# Side-chain choices in a minibinder for tRNA pseudouridine synthase A

The target, tRNA pseudouridine synthase A from Clostridia (possibly one domain of it): MVTANIKLIIQYDGTNFNGWQVQKKHPHTRTVQAVLEKALKCIVKEPVTLIGAGRTDSGVHARGQVANFLTQNPIPVEKWPAALNSILPPDVAVVGAEEVPAEFHATYWAKKKTYHYYILNARYPDVFLRNYALHVPQRLNFGDMREAARFILGTHDFKSFCAAGSSVKNHRRTIYEADFSIEGELIVFKITADGFLYKMIRSIVGTLLEIGKGKYPPGWMQEVLEARDRKKSGPTAPPHGLYLDRVFYD

The starting design, a 68-residue minibinder: MTELERALQRADDALYAELKKVAERWNNADVPDSDDLDPADAERWKALFRELETVKRLLAEEKARREQ

Predicted structure:
């Protein structure tokens, strides 16, 4: 059987995962990659290396993670989601599959990625959203948060939003979209960029929340950005509000 | 199955093994996005892809000849 490259679109609830990426130092840690690779091995009867488009942190969700793998297994491409979903745990699902060129690489061919961050701005928590949106009981100035988000649009050095522990040398990224929508008590932050630094989105959201609570004016976002100092940004927002929504290859 | 088909299948198997090695190296890198890619791995991947497409085409042609 000849070699094929299979692209999967994957949804997962990150609550009970230690992120996407297999951690070789901690091989028994539950990761989305490991769960998927185990299911793939059961089907193709040999080890499979699954390449993901984005390495989501512990507790971060996805609606549209993309991953690819090589196989000589002759399963028709349209049958991969059903085959995998029949043995995957309930917190992971494959929602699409297609055969792609052998040179396709989910990480390196990505042009941009969109994330959403969900904030429940309400007096009381919603227990059914405890793992899926960040509860903020304080009144938020939405107009100030929206104004602040405009400062990060375009190409900048985002070092102020890069958490410690990253070895990345180049902190320049291009943000194409950064805006809020409101649906009742839910505030949804949408952000699209060519790439993201370690915990960058959660640091941006943390800073936007400080501005929304009135601790800083909207222009503070520009000062943080220009400082190139992580200590200037707000506290890193929790992961459970964050979703990888979509990865773009065109 | 002809001797040419067997040889081409062995070539596909070898290319599959090499492509998996390159994929494993990329997956083990501490790279949060694509701007820190090793150019040598990218070029090796492209070269292996071209070889694989050639082998797949030749296998299909030989199978068609055998079935005539």
């Amino acid at each position: 059987m000849v070699t094929a490259n299979i692209k999967l679109i994957i949804q997962y609830d990150g609550t009970n995962f230690n992120g996407w990426q297999v951690q070789k130092k901690h091989p028994h840690t539950r990761t989305v990659q490991a769960v998927l690779e185990k299911a793939l091995k059961c089907i193709v009867k040999e080890p499979v290396t699954l390449i993901g488009a984005g390495r989501t942190d512990s507790g971060v969700h996805a609606r549209g993670q993309v991953a690819n793998f090589l196989t000589q297994n002759p399963i028709p491409v349209e049958k991969w989601p059903a085959a995998l979903n029949s043995i995957l745990p309930p917190d992971v699902a494959v929602v699409g599959a297609e055969e792609v060129p052998a040179e396709f690489h989910a990480t390196y061919w990505a042009k941009k990625k969109t994330y959403h961050y969900y904030i429940l701005n309400a007096r009381y928590p919603d227990v059914f959203l405890r793992n899926y949106a960040l509860h903020v009981p304080q009144r938020l100035n939405f107009g100030d948060m929206r104004e602040a988000a405009r400062f990060i649009l375009g190409t900048h050095d985002f070092k102020s939003f890069c958490a410690a522990g990253s070895s990345v040398k180049n902190h320049r990224r291009t943000i194409y979209e950064a805006d809020f929508s409101i649906e009742g008590e839910l505030i949804v932050f949408k952000i699209t960029a060519d790439g993201f630094l370690y915990k960058m989105i959660r640091s941006i959201v943390g800073t936007l929340l400080e501005i929304g609570k009135g601790k800083y004016p909207p222009g503070w976002m520009q000062e943080v950005l220009e400082a190139r100092d992580r200590k200037k940004s707000g506290p890193t927002a929790p992961p459970h509000g964050l979703y990888l929504d979509r990865v773009f290859y065109d | 199955m002809t001797e040419l088909e067997r040889a081409l299948q062995r070539a596909d198997d070898a290319l599959y093994a090499e492509l998996k090695k390159v994929a494993e190296r990329w997956n083990n890198a501490d790279v949060p996005d694509s701007d820190d890619l090793d150019p040598a791995d990218a070029e090796r991947w492209k070269a292996l892809f071209r070889e694989l497409e050639t082998v797949k085409r030749l296998l299909a042609e030989e199978k068609a000849r055998r079935e005539q």

The binder has two helices joined by a loop. Helix 1 runs from the target's N-terminal residues past Q72, L70, E46 and T49 toward H105. The loop lies near target R55, Y108 and R173, while helix 2 faces target T3 and P101 to E103. Every gain, loss or lack of change described here, like every structure, is a computational estimate and not a measurement.

## Helix 1 and the target's N-terminus

What does N27A do? Binder N27, late in helix 1, rests against target T49 and hydrogen-bonds to the backbone of target L50, while its own backbone bonds to target Q21.

Prediction: The variant outperforms the start in silico and becomes the current lead. Alanine only grazes target Q21, T49, L50 and I51. No new contact explains the gain, though alanine's small size and preference for helices may suit this spot.

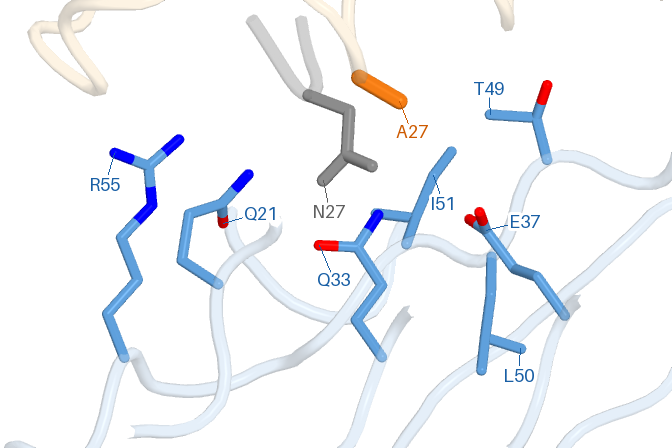
N27A near target T49, L50 and I51, with the old side chain in gray, the new one in orange and target residues in blue. Only one of the repeated predictions is pictured each time, with dashes for its possible hydrogen bonds; only those that persist from model to model count as bonds in the text.

What happens with D12Y and Y16N together? In helix 1, D12 contacts target V2 and hydrogen-bonds to T3 and Q72. Binder Y16 lies against target T3, L70, T71 and Q72 and hydrogen-bonds to E46.

Prediction: Predicted binding is far weaker than for the current lead, so neither substitution is kept. The binder can no longer be placed reliably. Two well-connected residues change at once, and their shares of the loss cannot be separated.

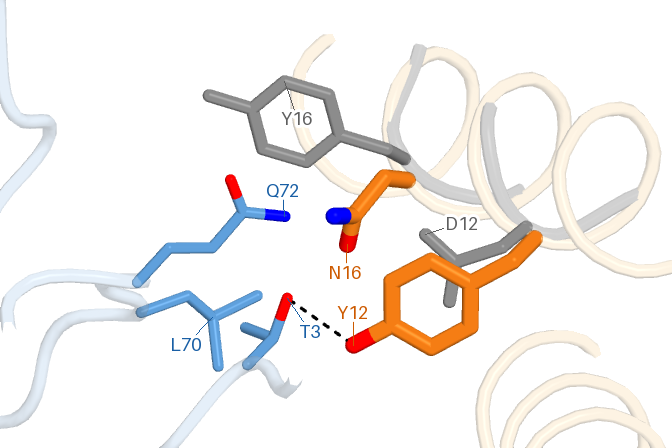
D12Y and Y16N with target T3, L70 and Q72, the old binder overlaid on the new pose.

How does Y16E fare alone? This trial puts a carboxylate in place of the ring that spans target T3, E46 and L70 to Q72.

Prediction: It underperforms the current lead by a wide margin in silico and is dropped. No dependable pose emerges. Glutamate probably cannot cover the surface that the ring does, and target E46 may repel it.

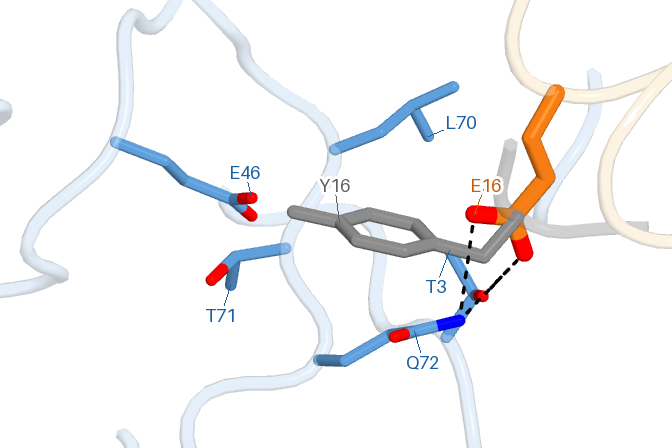
Y16E among target T3, E46, L70, T71 and Q72.

What about K56Y, in helix 2? The lysine touches target V2, hydrogen-bonds to the backbone of T3 and forms a salt bridge with E99.

Prediction: This is a much poorer predicted binder, and the current lead keeps K56. The variant's placement is uncertain. A plausible cause is the loss of a flexible, positive side chain that can serve both a backbone carbonyl and an acid.

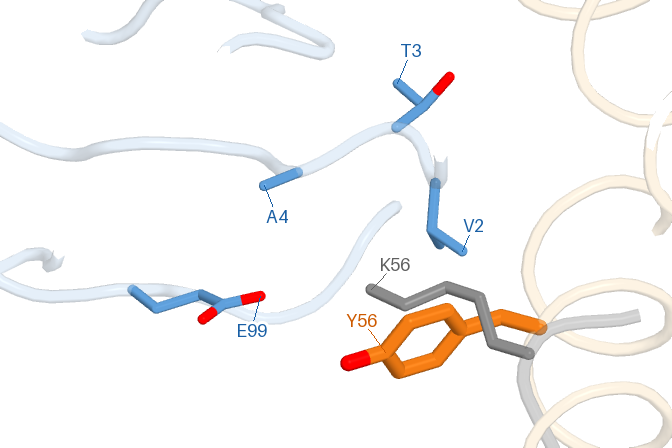
K56Y beside target V2, T3, A4 and E99.

## The target-facing sides of both helices

What follows from W26T? Near the end of helix 1, the bulky tryptophan leans on target H105.

Prediction: Predicted binding is far stronger, and W26T joins N27A in the current lead. Threonine hydrogen-bonds to target H105 and contacts Y108. Binder A23 and A27 now meet target I51, and binder N28 bonds to target Q33, suggesting that the smaller residue lets the helix settle closer.

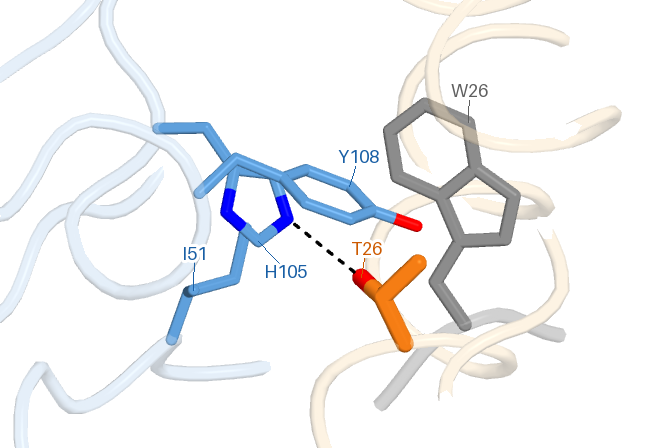
W26T with target I51, H105 and Y108.

How does L52F compare? This helix 2 leucine sits against target T3.

Prediction: The variant greatly underperforms the current lead in silico, so L52 stays. There is no reliable pose to inspect. Since both residues are hydrophobic, the ring's size or shape is the likelier problem.

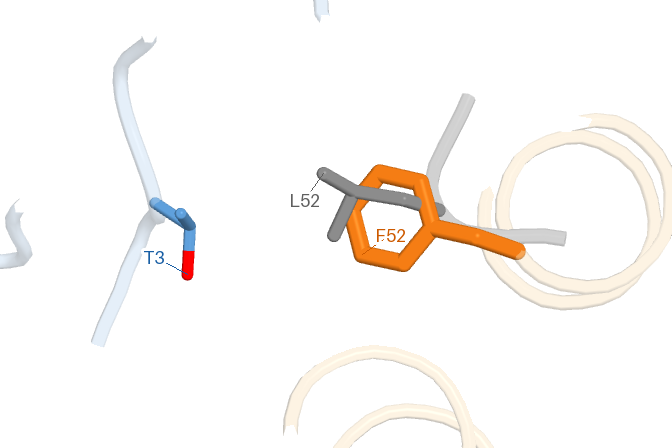
L52F next to target T3.

What do A23S and E24Q do as a pair? In helix 1, A23 nestles against target T49 and I51, while binder E24 only brushes target T49.

Prediction: They make a far poorer predicted binder and are left behind. Both positions keep their contacts, but the binder's loop loses interactions with target S166, V168 and Y108, and binder E53 comes near the like-charged target E103. A hydroxyl may be unwelcome beside target I51, although the trial isolates neither substitution.

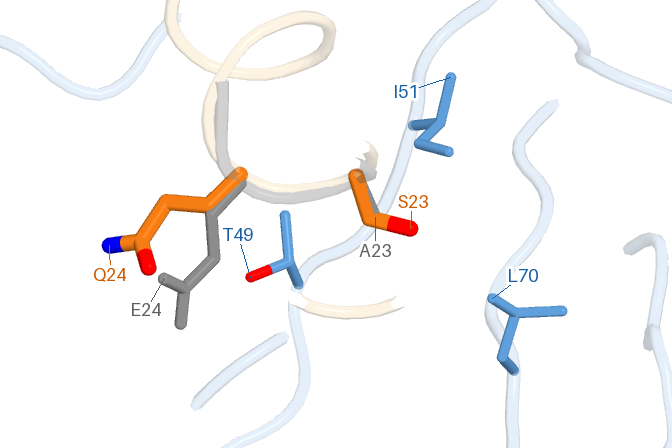
A23S and E24Q with target T49, I51 and L70.

## Helix 2 and its surroundings

What is the effect of D30E with A42K? Loop residue D30 has no lasting contact with the target, and A42, in helix 2, touches target Y108.

Prediction: The pair outperforms the current lead in silico, and both are carried forward. Binder E30 still has no steady partner, whereas K42 keeps the contact with target Y108 and adds a hydrogen bond from its own backbone. Binder E53 reaches target A102, though the loop gives up contacts with target S166, V168 and R173. Helix 2 may be better seated, but neither substitution can take the credit alone.

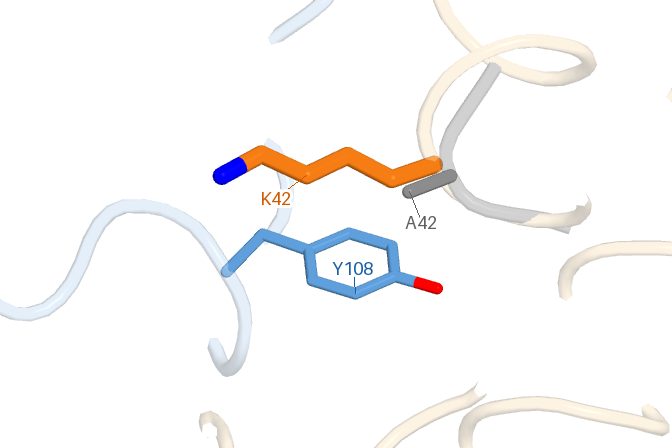
A42K beside target Y108.

What if the substitution is K56L? In the current lead, this lysine lies along target V2 and hydrogen-bonds to the backbone of T3.

Prediction: Predicted binding is much weaker, and lysine is retained. Leucine merely skims target A102 and E103. Binder A27, N28 and W45 lose their respective contacts with target I51, Q33 and E103. Taken with K56Y, this suggests that hydrophobic bulk cannot replace the lysine's charged amine.

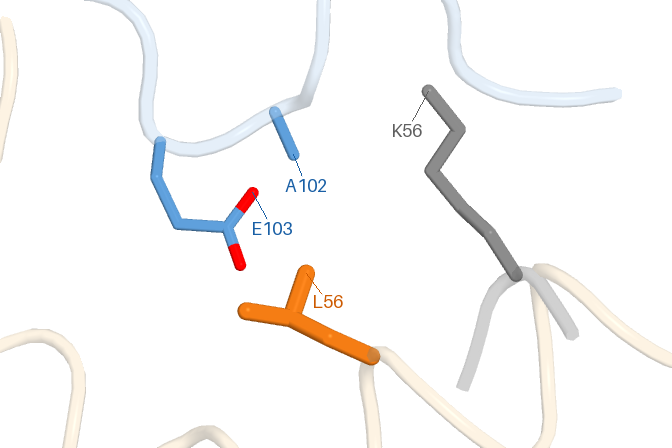
K56L with target A102 and E103, the old binder overlaid on the new pose.

How does Y16N fare alongside K42W? Binder Y16 covers its patch around target L70 and bonds to E46, while binder K42 engages target Y108.

Prediction: In silico, the combination falls far below the current lead and is discarded. Its pose cannot be assigned with confidence. Losing the tyrosine could be enough, given Y16E, so little can be concluded about K42W.

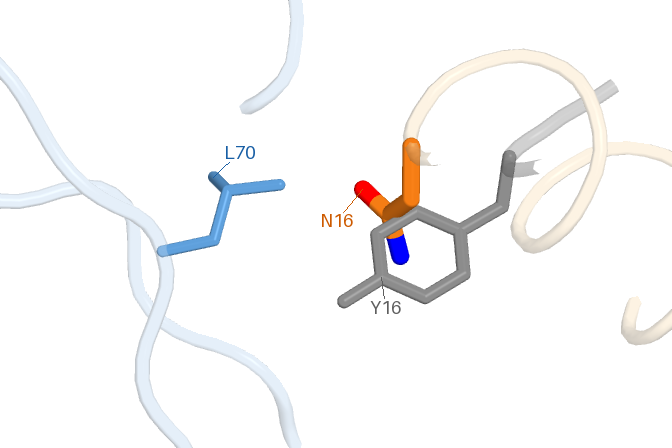
Y16N near target L70, the old binder overlaid on the new pose.

What comes of F49S? This helix 2 phenylalanine contacts target L70, A102 and E103.

Prediction: The result is a better predicted binder, which becomes the current lead. Serine stays against target A102 and E103 but no longer reaches L70. Binder N28 gains contact with target K24, binder P32 meets target S166, and the backbone of binder A29 switches from target R55 to Q21. Removing bulk may let these distant parts fit more comfortably.

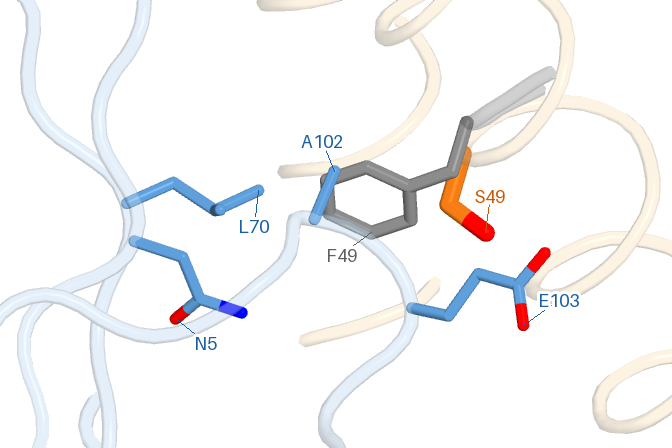
F49S with target N5, L70, A102 and E103.

## The connecting loop and its flanking helices

What do Y16Q and P32G change? Binder Y16 spans target T3, E46 and L70 to Q72. Loop residue P32 touches target S166 and V168, and its backbone bonds to R55.

Prediction: Predicted binding is weaker, and the current lead stands. Glutamine retains only target T3 and Q72, glycine hardly reaches target R55, and the salt bridges to target E46 and E99 disappear. Both a smaller contact surface and a floppier loop could contribute.

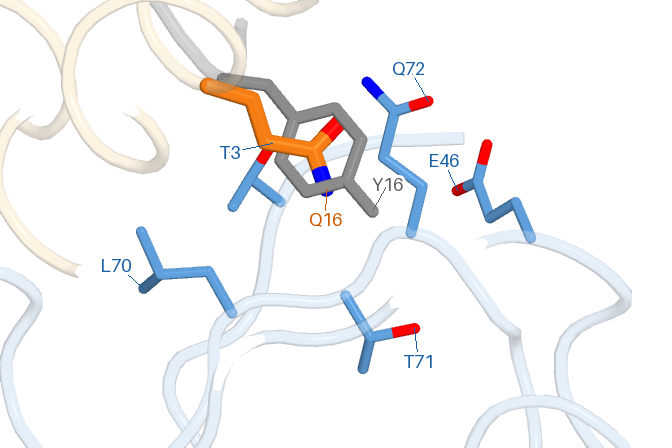
Y16Q among target T3, E46, L70, T71 and Q72.

Where does A27L leave the design? The alanine's methyl group now rests on target I51.

Prediction: The variant underperforms the current lead in silico, so alanine remains. Leucine finds no stable contact, binder T26 loses target H105 and Y108, and binder N28 loses its bond to target Q33. Like asparagine, leucine may be too large for this end of the helix to sit close.

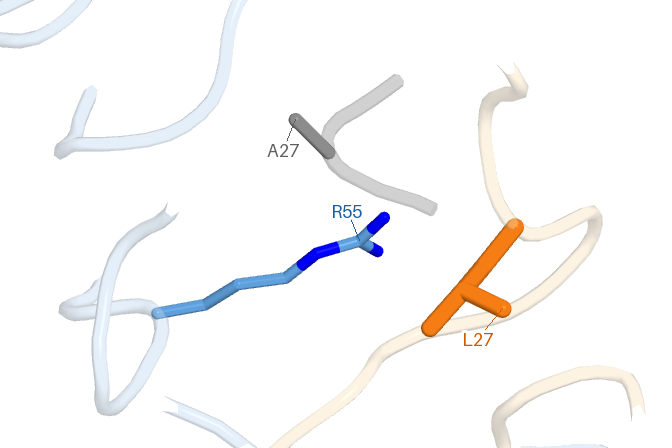
A27L with target R55, the old binder overlaid on the new pose.

What happens when E30N accompanies S49R? Binder E30 lightly brushes target Q21 and K25, and binder S49 lies against target A102 and E103.

Prediction: This pair gives a much poorer predicted binder and is not adopted. Asparagine grazes target R55 and S167. Arginine keeps the serine's contacts and adds a hydrogen bond to the backbone of target E103, and binder S34 gains target T107 and Y108. However, binder A23, N28 and P32 lose contact with target T49, K24 and S166, respectively. Renewed bulk at binder position 49 may shift the fit, though E30N could also matter.

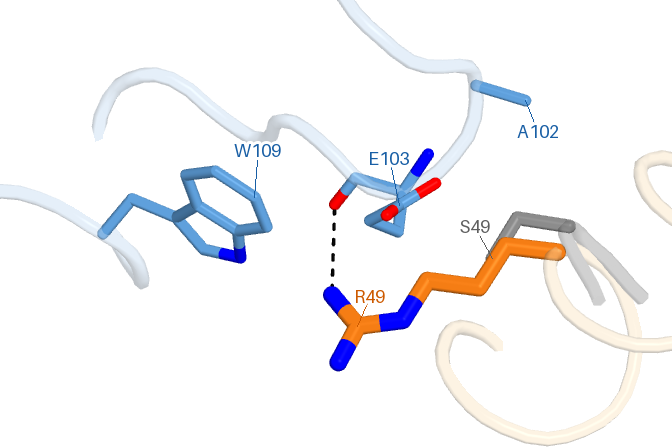
S49R beside target A102, E103 and W109.

What does E24D do? This helix 1 glutamate forms a salt bridge with target K24.

Prediction: Predicted binding is essentially unchanged, and the current lead keeps glutamate. The shorter aspartate loses the bridge and only skims target T49, while the loop trades a contact with target S166 for one with Y108. The bridge therefore seems to contribute little.

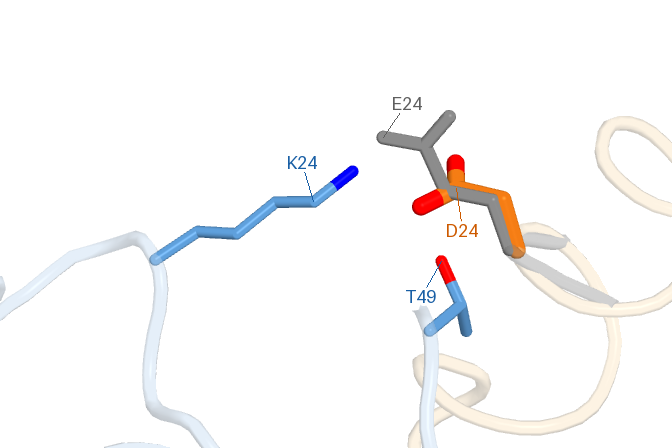
E24D with target K24 and T49.

## The whole interface

The best design overall carries W26T, N27A, D30E, A42K and F49S. It far outperforms the start in silico, and its interface is modelled with confidence.

Its sequence: MTELERALQRADDALYAELKKVAERTANAEVPDSDDLDPADKERWKALSRELETVKRLLAEEKARREQ

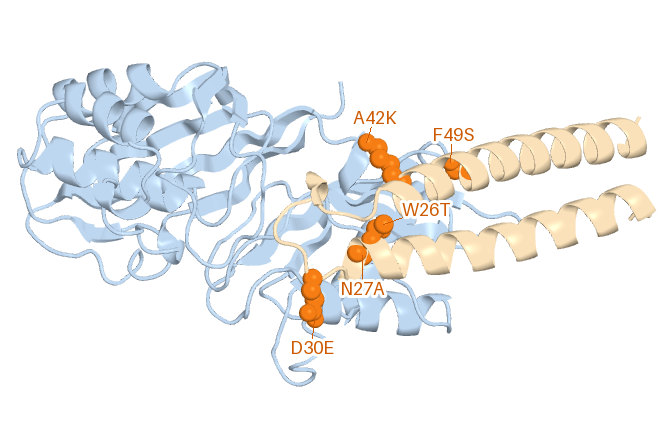
The final complex, with the target in pale blue, the binder in pale orange and side chains that differ from the start as orange spheres.

What does this target want from a binder?

The predictions favor two anchors near the target's N-terminus. One is tyrosine at binder position 16, covering target T3 and L70 to Q72 and bonding to E46. The other is lysine at binder position 56, reaching target E99 and the backbone of T3. Beside them, binder L52 fits against target T3, and binder D12 hydrogen-bonds to target T3 and Q72, though its contribution is never isolated.

Elsewhere, the predictions favor small binder side chains: threonine at 26 for target H105 and Y108, alanine at 27 and probably 23 for target I51, and serine at 49 for target A102 and E103. Binder E30 and K42 are supported only as a pair, and either acid serves at position 24.

The predictions argue against replacing either anchor or placing larger residues at binder positions 26, 27, 49 and 52, where extra bulk appears to disturb the fit of the interface as a whole.